The binder, a nanobody, covers exposed β-strands and neighbouring loops on an Hsp20/alpha crystallin family protein. This surface mixes nonpolar side chains with several aspartates and lysines.

Target sequence: MRDIFDFFREMDRIFKDDFFTFDESISPRTDVHDHEDKYIVTFELPGVTKDDIDLNIYDNTIEVTAKREVKDYAKNRYSKESLSYHKVVRLPEEIDADNVKATYKNGILEITVPKKTVKKKKVRIDEQ

Starting binder: QVQLVESGGGLVQAGGSLRLSCAASRRISDFPDMAWFRQAPGKEREFVAKIGSGISIRTYGDSVKGRFTISRDKGKNTVYLQMDSLKPEDTAVYYCAAAEGEPKNTSPEEFDYWGQGTQVTVSS

Structure prediction before any mutation:
């Protein structure tokens, strides 16, 4: 082993990189409103543009990722890699992923998520 | 008039990966939704994945969730389908589609423009 100060510098660099990357991932404030035929899910995502929002919908799950520019005053530069929003929301009832709609306005992403139970009720209309 | 051209199909072994591309003759941002469908011999066209033009809302068919990823190049008129962990059941002709209005569902009837298709074959 060379110099013990070299070892600590290497560890500090590794820790710093992991720590900053990890701490820059923010869980946005999230609200879920449960209606008879749908969910309304909102995420507070200030400081992004809608082109930087990625929304994945599968298996009753909504995943949002969004990056925003943050000035790093310690490095005197802007970097979207310094801060991102990430949140996963699992909804309790089966959803109709095919008909999800989203709008982004005033820093709020609002997602309308229809429930599949409405379609199941329609299919059961044939009962005697 | 809108032209959609798929590419990237081919033969691959089970467990392998392919990336399909769909080039559009008009800006992709002009469509509420772009989608991938597939059709195996003797079957109806099956929805694979959809991506929205504004906020990139991605939705997937049940049979491909967790294995396929739809994306688009914001600076180009191109939509992609990354297909991972391919299975023989994924063998089909893959079609790119675009909707002129907002689709009510993922039926083929909700999409107005279609590509010619690209063959994907997954061997055992």
């Amino acid at each position: 082993m060379r110099d013990i100060f070299d070892f600590f510098r290497e560890m500090d660099r590794i820790f710093k990189d992991d720590f900053f990357t990890f701490d820059e991932s923010i869980s946005p404030r999230t609200d879920v409103h449960d209606h008879e035929d749908k969910y309304i899910v909102t995420f507070e995502l200030p400081g992004v543009t809608k082109d930087d929002i990625d929304l994945n919908i599968y298996d009753n799950t909504i995943e949002v990722t969004a990056k925003r520019e943050v000035k790093d005053y310690a490095k005197n530069r802007y970097s979207k890699e310094s801060l991102s929003y990430h949140k996963v929301v699992r909804l309790p009832e089966e959803i109709d992923a095919d008909n999800v709609k989203a709008t982004y306005k005033n820093g709020i992403l609002e997602i309308t998520v229809p429930k599949k139970t409405v379609k199941k009720k329609k299919v059961r209309i044939d009962e005697q | 008039q809108v032209q959609l051209v798929e590419s990237g199909g081919g033969l691959v072994q089970a467990g392998g990966s392919l990336r399909l591309s769909c080039a559009a003759s008009r800006r992709i941002s002009d469509f509420p939704d772009m989608a991938w469908f597939r059709q195996a011999p003797g079957k109806e066209r099956e929805f694979v994945a959809k991506i929205g033009s504004g906020i990139s809302i991605r939705t997937y068919g049940d049979s491909v969730k967790g294995r396929f990823t739809i994306s688009r190049d914001k600076g180009k008129n191109t939509v992609y389908l990354q297909m991972d962990s391919l299975k023989p059941e994924d063998t089909a002709v893959y079609y790119c589609a675009a909707a002129e209005g907002e689709p009510k569902n993922t039926s083929p009837e909700e999409f107005d423009y279609w590509g010619q298709g690209t063959q994907v074959t997954v061997s055992s």

All structures and changes in binding are computed by a model that assesses predicted interfaces, and none is measured. Residues are numbered sequentially along each chain rather than by an antibody scheme. Substituted residues always belong to the binder.

The first variant has isoleucine in place of Gly54, phenylalanine in place of Ile57, tryptophan in place of Arg58 and leucine in place of Asn105. In CDR2, Gly54 grazes target Lys50 and Asp51, Ile57 rests on target Leu55, Lys101 and Ala102, and Arg58 forms a salt bridge with target Asp54. Asn105, in CDR3, brushes target Asn99. Versus the starting design, this variant is probably the weaker binder. It has no reliable pose; added bulk and the lost charge may both contribute.

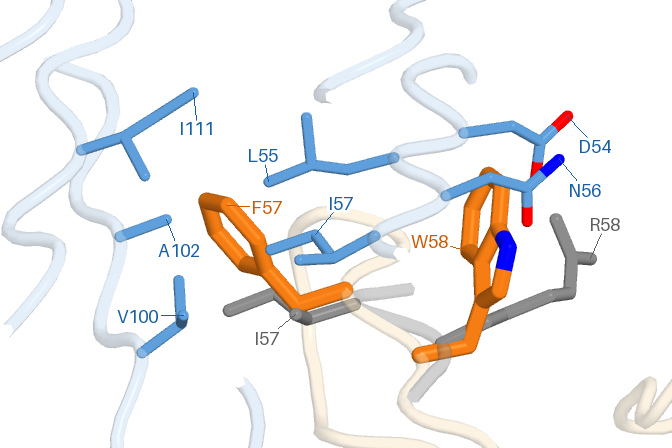
Phenylalanine at 57 and tryptophan at 58, laid onto the earlier pose near target Asp54, Leu55 and Ala102, with old side chains gray, new ones orange and target residues blue. Here and below, any dashes link polar atoms that lie close in one sampled model; the text counts only contacts that most of the models share.

Next come serine in place of Gly52, lysine in place of Arg58, arginine in place of Lys104 and threonine in place of Asn105. Gly52 has no steady contact, Arg58 pairs with target Asp54, and Lys104 and Asn105 meet target Asn99, the former through a backbone hydrogen bond. With these substitutions, predicted affinity rises sharply, and all are carried forward. Lys58 keeps the salt bridge and the backbone hydrogen bonds to target Leu55 and Ile57, and also lies against target Asn56. Ser52 and Thr105 make no steady contact, and Arg104 only skims target Asn99. Lysine may fit this strand better, but its effect is not isolated.

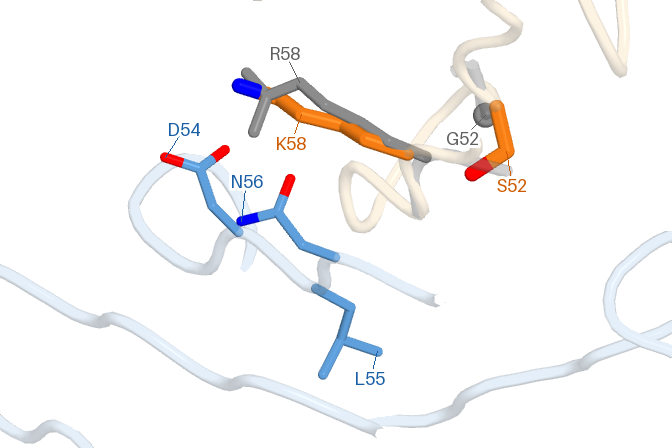
Lysine at 58 and serine at 52, with target Asp54, Leu55 and Asn56.

Isoleucine is then tried in place of Thr59, which sits against target Ile57 and Ala97. Judged against the running best, it confers diminished predicted binding. Ile59 only grazes those residues and target Asp98, suggesting that the larger, wholly nonpolar side chain seats less well.

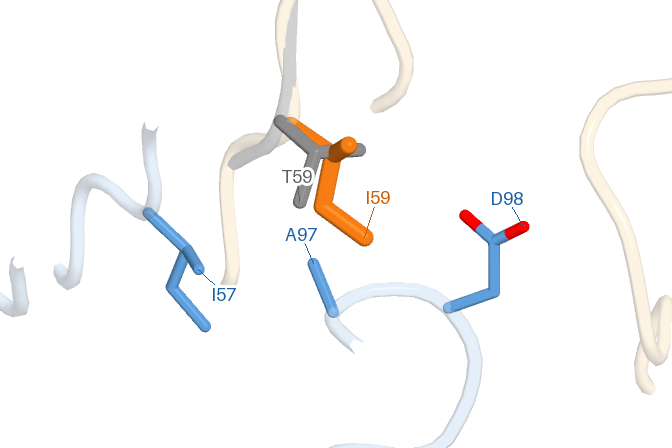
Isoleucine at 59, with target Ile57, Ala97 and Asp98.

Another variant puts isoleucine in place of both Ser56 and Thr106, threonine in place of Ile57 and leucine in place of Pro103. Ser56 shares backbone hydrogen bonds with target Ile53 and Leu55, and Ile57 covers target Leu55, Val100, Lys101 and Ala102. Thr106 brushes target Asp98, while Pro103 has no steady contact. Affinity will probably decrease greatly. No dependable pose emerges, perhaps because the strand pairing is crowded while nonpolar cover shrinks.

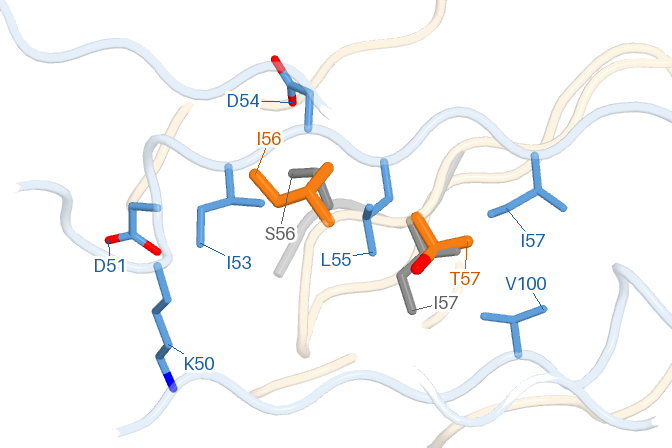
Isoleucine at 56 and threonine at 57, laid onto the earlier pose near target Ile53, Leu55 and Val100.

Lysine in place of Ser56, methionine in place of Ile57, phenylalanine in place of Lys58 and glutamate in place of Thr59 rewrite the CDR2 stretch that runs along target residues 53 to 57. In their presence, modelled binding appears greatly diminished. The pose is uncertain, but phenylalanine cannot pair with target Asp54, and glutamate brings charge to a largely nonpolar contact.

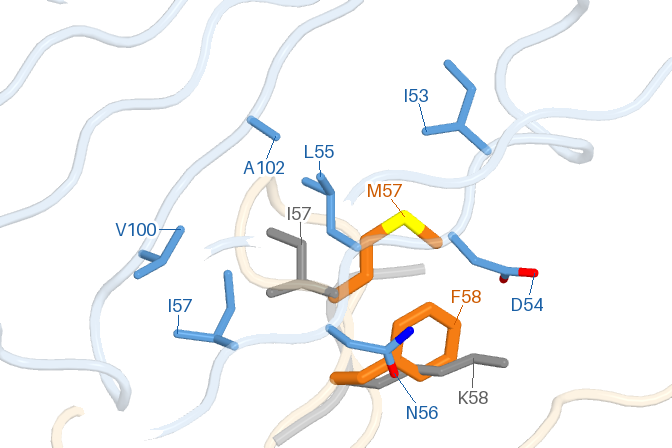
Methionine at 57 and phenylalanine at 58, laid onto the earlier pose near target Asp54, Leu55 and Val100.

The following variant has methionine in place of Ile55, isoleucine in place of Lys58 and aspartate in place of both Thr59 and Thr105. Ile55 nestles among target Lys50, Ile53, Leu55, Ala102, Thr103, Tyr104 and Leu109. Lys58 pairs with target Asp54, Thr59 meets target Ile57 and Ala97, and Thr105 is free. Against the running best, the variant is predicted to bind far more weakly. It cannot be placed with confidence. A more negative binder plausibly suits this aspartate-rich surface poorly.

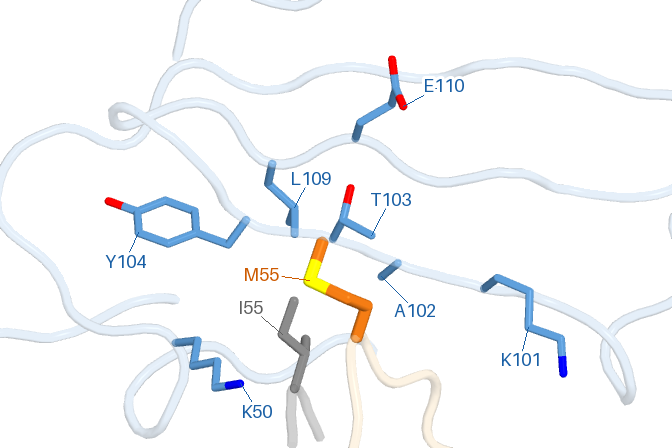
Methionine at 55, laid onto the earlier pose near target Lys50, Ala102, Tyr104 and Leu109.

Tyrosine in place of both Ser56 and Arg104 is combined with aspartate in place of Pro103 and asparagine in place of Thr106. Ser56 lies against target Asp54, whereas the CDR3 residues at most skim target Asp98 and Asn99. This variant is probably much the weaker binder. Its pose is unresolved, so crowding at 56 cannot be separated from changes in CDR3 shape and charge.

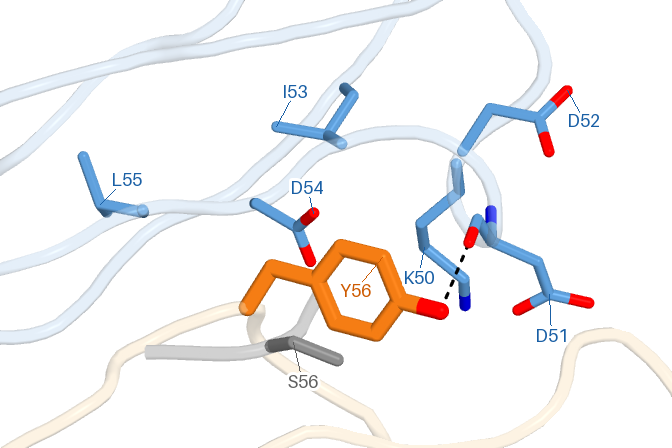
Tyrosine at 56, with target Asp51, Ile53, Asp54 and Leu55.

The binder is next modified with leucine in place of Ile55, threonine in place of Ile57 and glycine in place of Glu102. The isoleucines supply the main nonpolar packing, and Glu102 forms a salt bridge with target Lys101. Predicted affinity falls steeply, and no trustworthy pose remains. Leucine matches isoleucine in size but lacks its strand-favoring β-branch, which may matter alongside the smaller, more polar residue at 57.

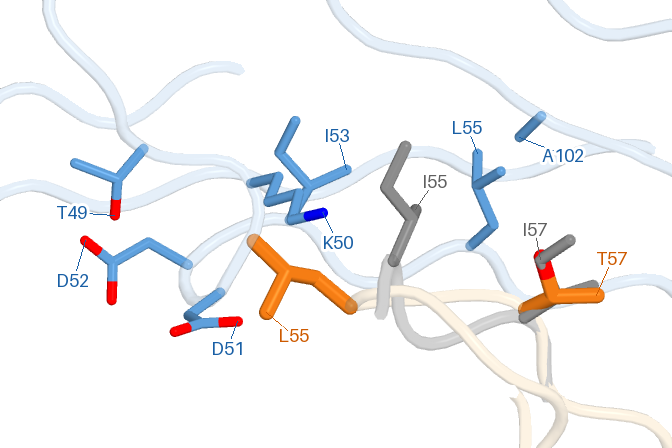
Leucine at 55 and threonine at 57, laid onto the earlier pose near target Lys50, Ile53, Leu55 and Ala102.

Serine in place of Glu109 alters a CDR3 residue with no steady target contact. Judged against the running best, it confers essentially no change in predicted binding and is not retained. Ser109 also stays off the interface, which likely explains the result.

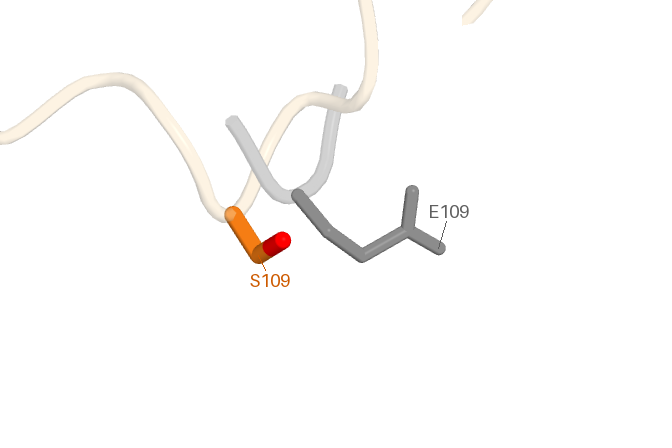
Serine at 109, with no target residue close enough to be drawn.

A further variant has alanine in place of Pro32 in CDR1, threonine in place of Gly101 and proline in place of Glu102. Only Glu102 engages the target, through its salt bridge to target Lys101. Affinity will probably increase, and this becomes the running best. None of the new residues makes steady contact, and that bridge disappears, while binder framework Lys74 gains one with target Asp51. A stiffer CDR3 or less negative charge might help, but the contacts do not settle the cause.

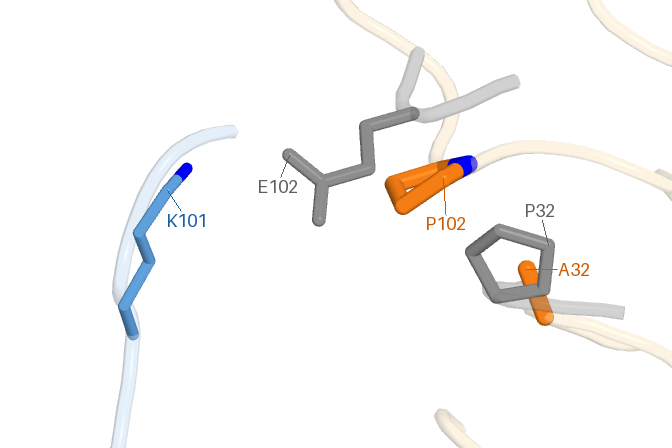
Proline at 102 and alanine at 32, with target Lys101.

Proline in place of Gly54, histidine in place of Ile55 and leucine in place of Ile57 change the residue skirting target Lys50 and Asp51 and both residues packed against target Ala102. Modelled binding appears much diminished, with no reliable pose. Proline could distort the CDR2 turn, and histidine brings polarity into a nonpolar site.

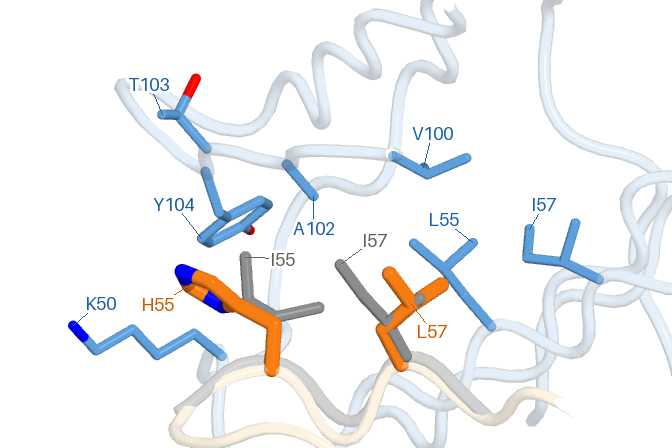
Histidine at 55 and leucine at 57, laid onto the earlier pose near target Leu55, Ala102 and Tyr104.

Next are tyrosine in place of Ser56, phenylalanine in place of Lys58 and arginine in place of Thr106. Ser56 and Lys58 pair with the target strand around Asp54, and Thr106 brushes target Asp98. Compared with the running best, the variant is expected to bind far more weakly. Tyr56 leans on target Asp51 and loses the backbone bond to target Ile53. Phe58 keeps its backbone bonds but has no salt bridge, and binder Ile57 leaves target Lys101. New bridges from binder Arg106 to target Asp98 and binder Arg72 to target Asp54 apparently cannot offset the disturbed CDR2 fit.

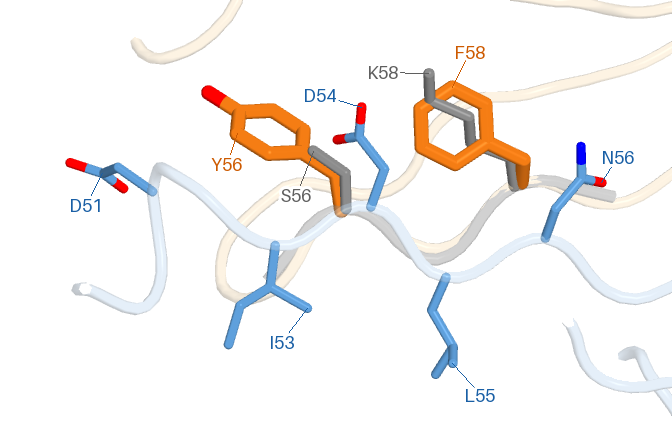
Phenylalanine at 58 and tyrosine at 56, with target Asp51, Ile53, Asp54 and Asn56.

Arginine in place of Gly54, tyrosine in place of Ile55 and valine in place of Ile57 alter the light contact with target Asp51 and the packing around target Ala102. Versus the running best, this variant is probably a far weaker binder. Its placement is uncertain; tyrosine may overfill one site while valine underfills the other.

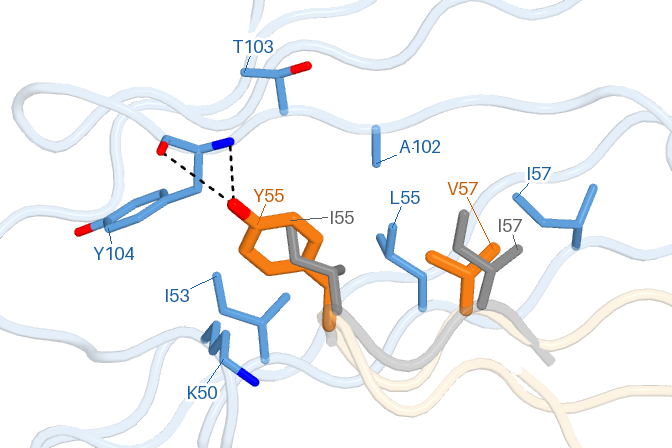
Tyrosine at 55 and valine at 57, with target Ile53, Leu55, Ala102 and Tyr104.

Isoleucine in place of both Gly54 and Thr59 comes with leucine in place of Ile57 and asparagine in place of Arg104. The old residues respectively meet target Asp51, Ala97, Val100 and, by a backbone hydrogen bond, Asn99. Computed affinity falls markedly, and the pose is undetermined. Ile59, already unfavorable alone, likely contributes.

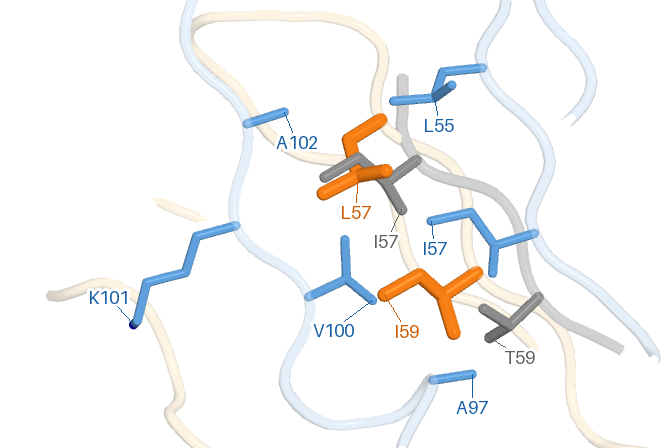
Leucine at 57 and isoleucine at 59, with target Leu55, Ile57, Ala97 and Val100.

Lysine in place of Ser56, serine in place of Ile57 and histidine in place of Arg104 change residues touching target Asp54, Val100 and Asn99, respectively. Together they confer greatly diminished predicted binding. No convincing pose is found, possibly because serine is too small and polar to cover target Leu55 and Val100.

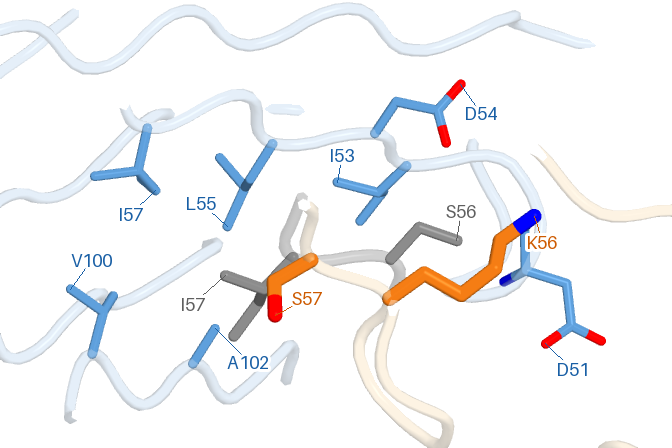
Lysine at 56 and serine at 57, laid onto the earlier pose near target Asp54, Leu55 and Val100.

Serine in place of Thr106 removes a methyl group from a residue that only grazes target Asp98. With this substitution, affinity will probably increase, and it is carried forward. Ser106 hydrogen-bonds to target Asp98 through both side chain and backbone, and binder Lys50 gains a salt bridge to the same aspartate. The smaller side chain likely lets the hydroxyl approach more closely.

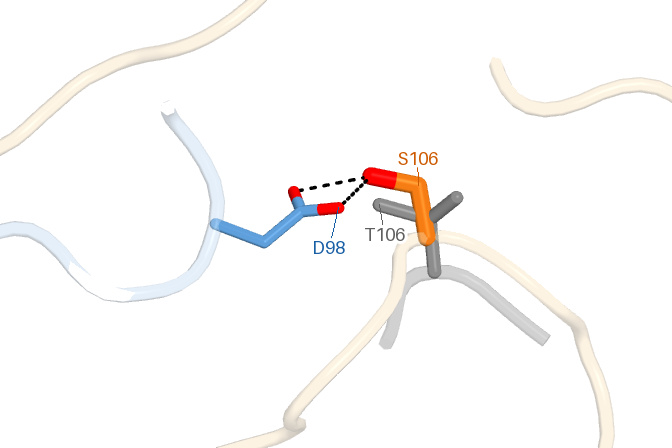
Serine at 106, with target Asp98.

Alanine in place of Gly54, tyrosine in place of Ile57, isoleucine in place of Thr59 and asparagine in place of Arg104 alter contacts with target Asp51, Val100, Ala97 and Asn99, respectively. In their presence, modelled binding appears strongly diminished. The variant has no dependable pose, and an oversized ring at 57 may compound the poor fit of Ile59.

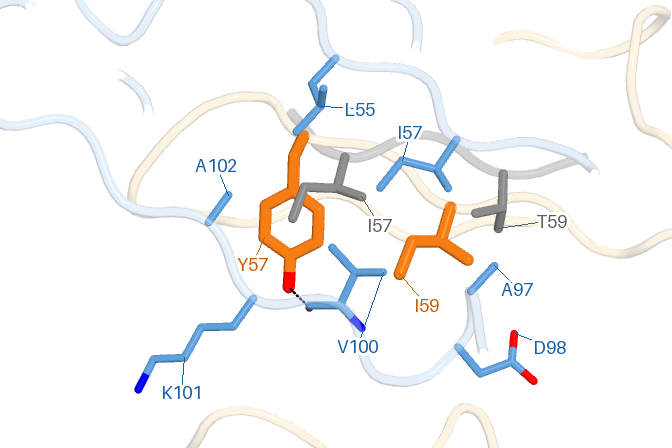
Tyrosine at 57 and isoleucine at 59, with target Leu55, Ala97, Val100 and Ala102.

The best design overall carries Ala32, Ser52, Lys58, Thr101, Pro102, Arg104, Thr105 and Ser106. It has a confidently modelled interface and is predicted to bind far better than the starting design.

Final binder: QVQLVESGGGLVQAGGSLRLSCAASRRISDFADMAWFRQAPGKEREFVAKISSGISIKTYGDSVKGRFTISRDKGKNTVYLQMDSLKPEDTAVYYCAAAETPPRTSSPEEFDYWGQGTQVTVSS

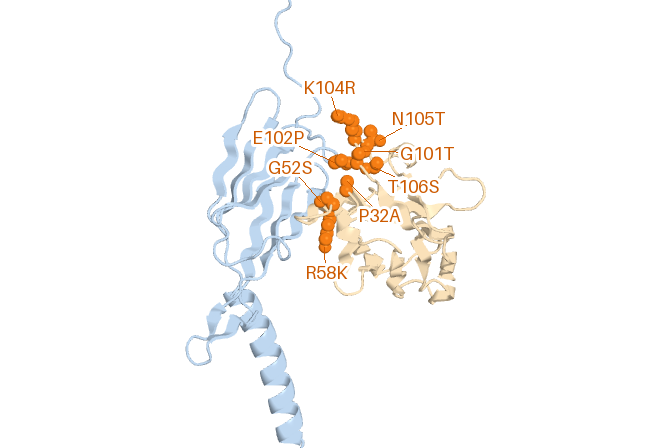
The final complex, with the target pale blue, the binder pale orange and side chains that differ from the start as orange spheres.

The predictions favor a CDR2 that pairs backbone to backbone with target residues 53 to 57. On the binder, they favor glycine at 54, isoleucine at 55 and 57 for the nonpolar patch around target Ala102, a small serine at 56, lysine at 58 facing target Asp54, and threonine at 59. Around this core, binder Ser106 and Lys50 engage target Asp98, binder Arg104 bonds to target Asn99, and framework Lys65 and Lys74 pair with target Asp59 and Asp51. The salt bridge to target Lys101 appears dispensable.

The predictions disfavor isoleucine at 59, loss of the positive charge at 58, and bulkier or reshaped side chains at 54 to 57. Positions 54 to 58 change only in combinations, so those preferences are inferred and less certain than the ones at 59 and 106.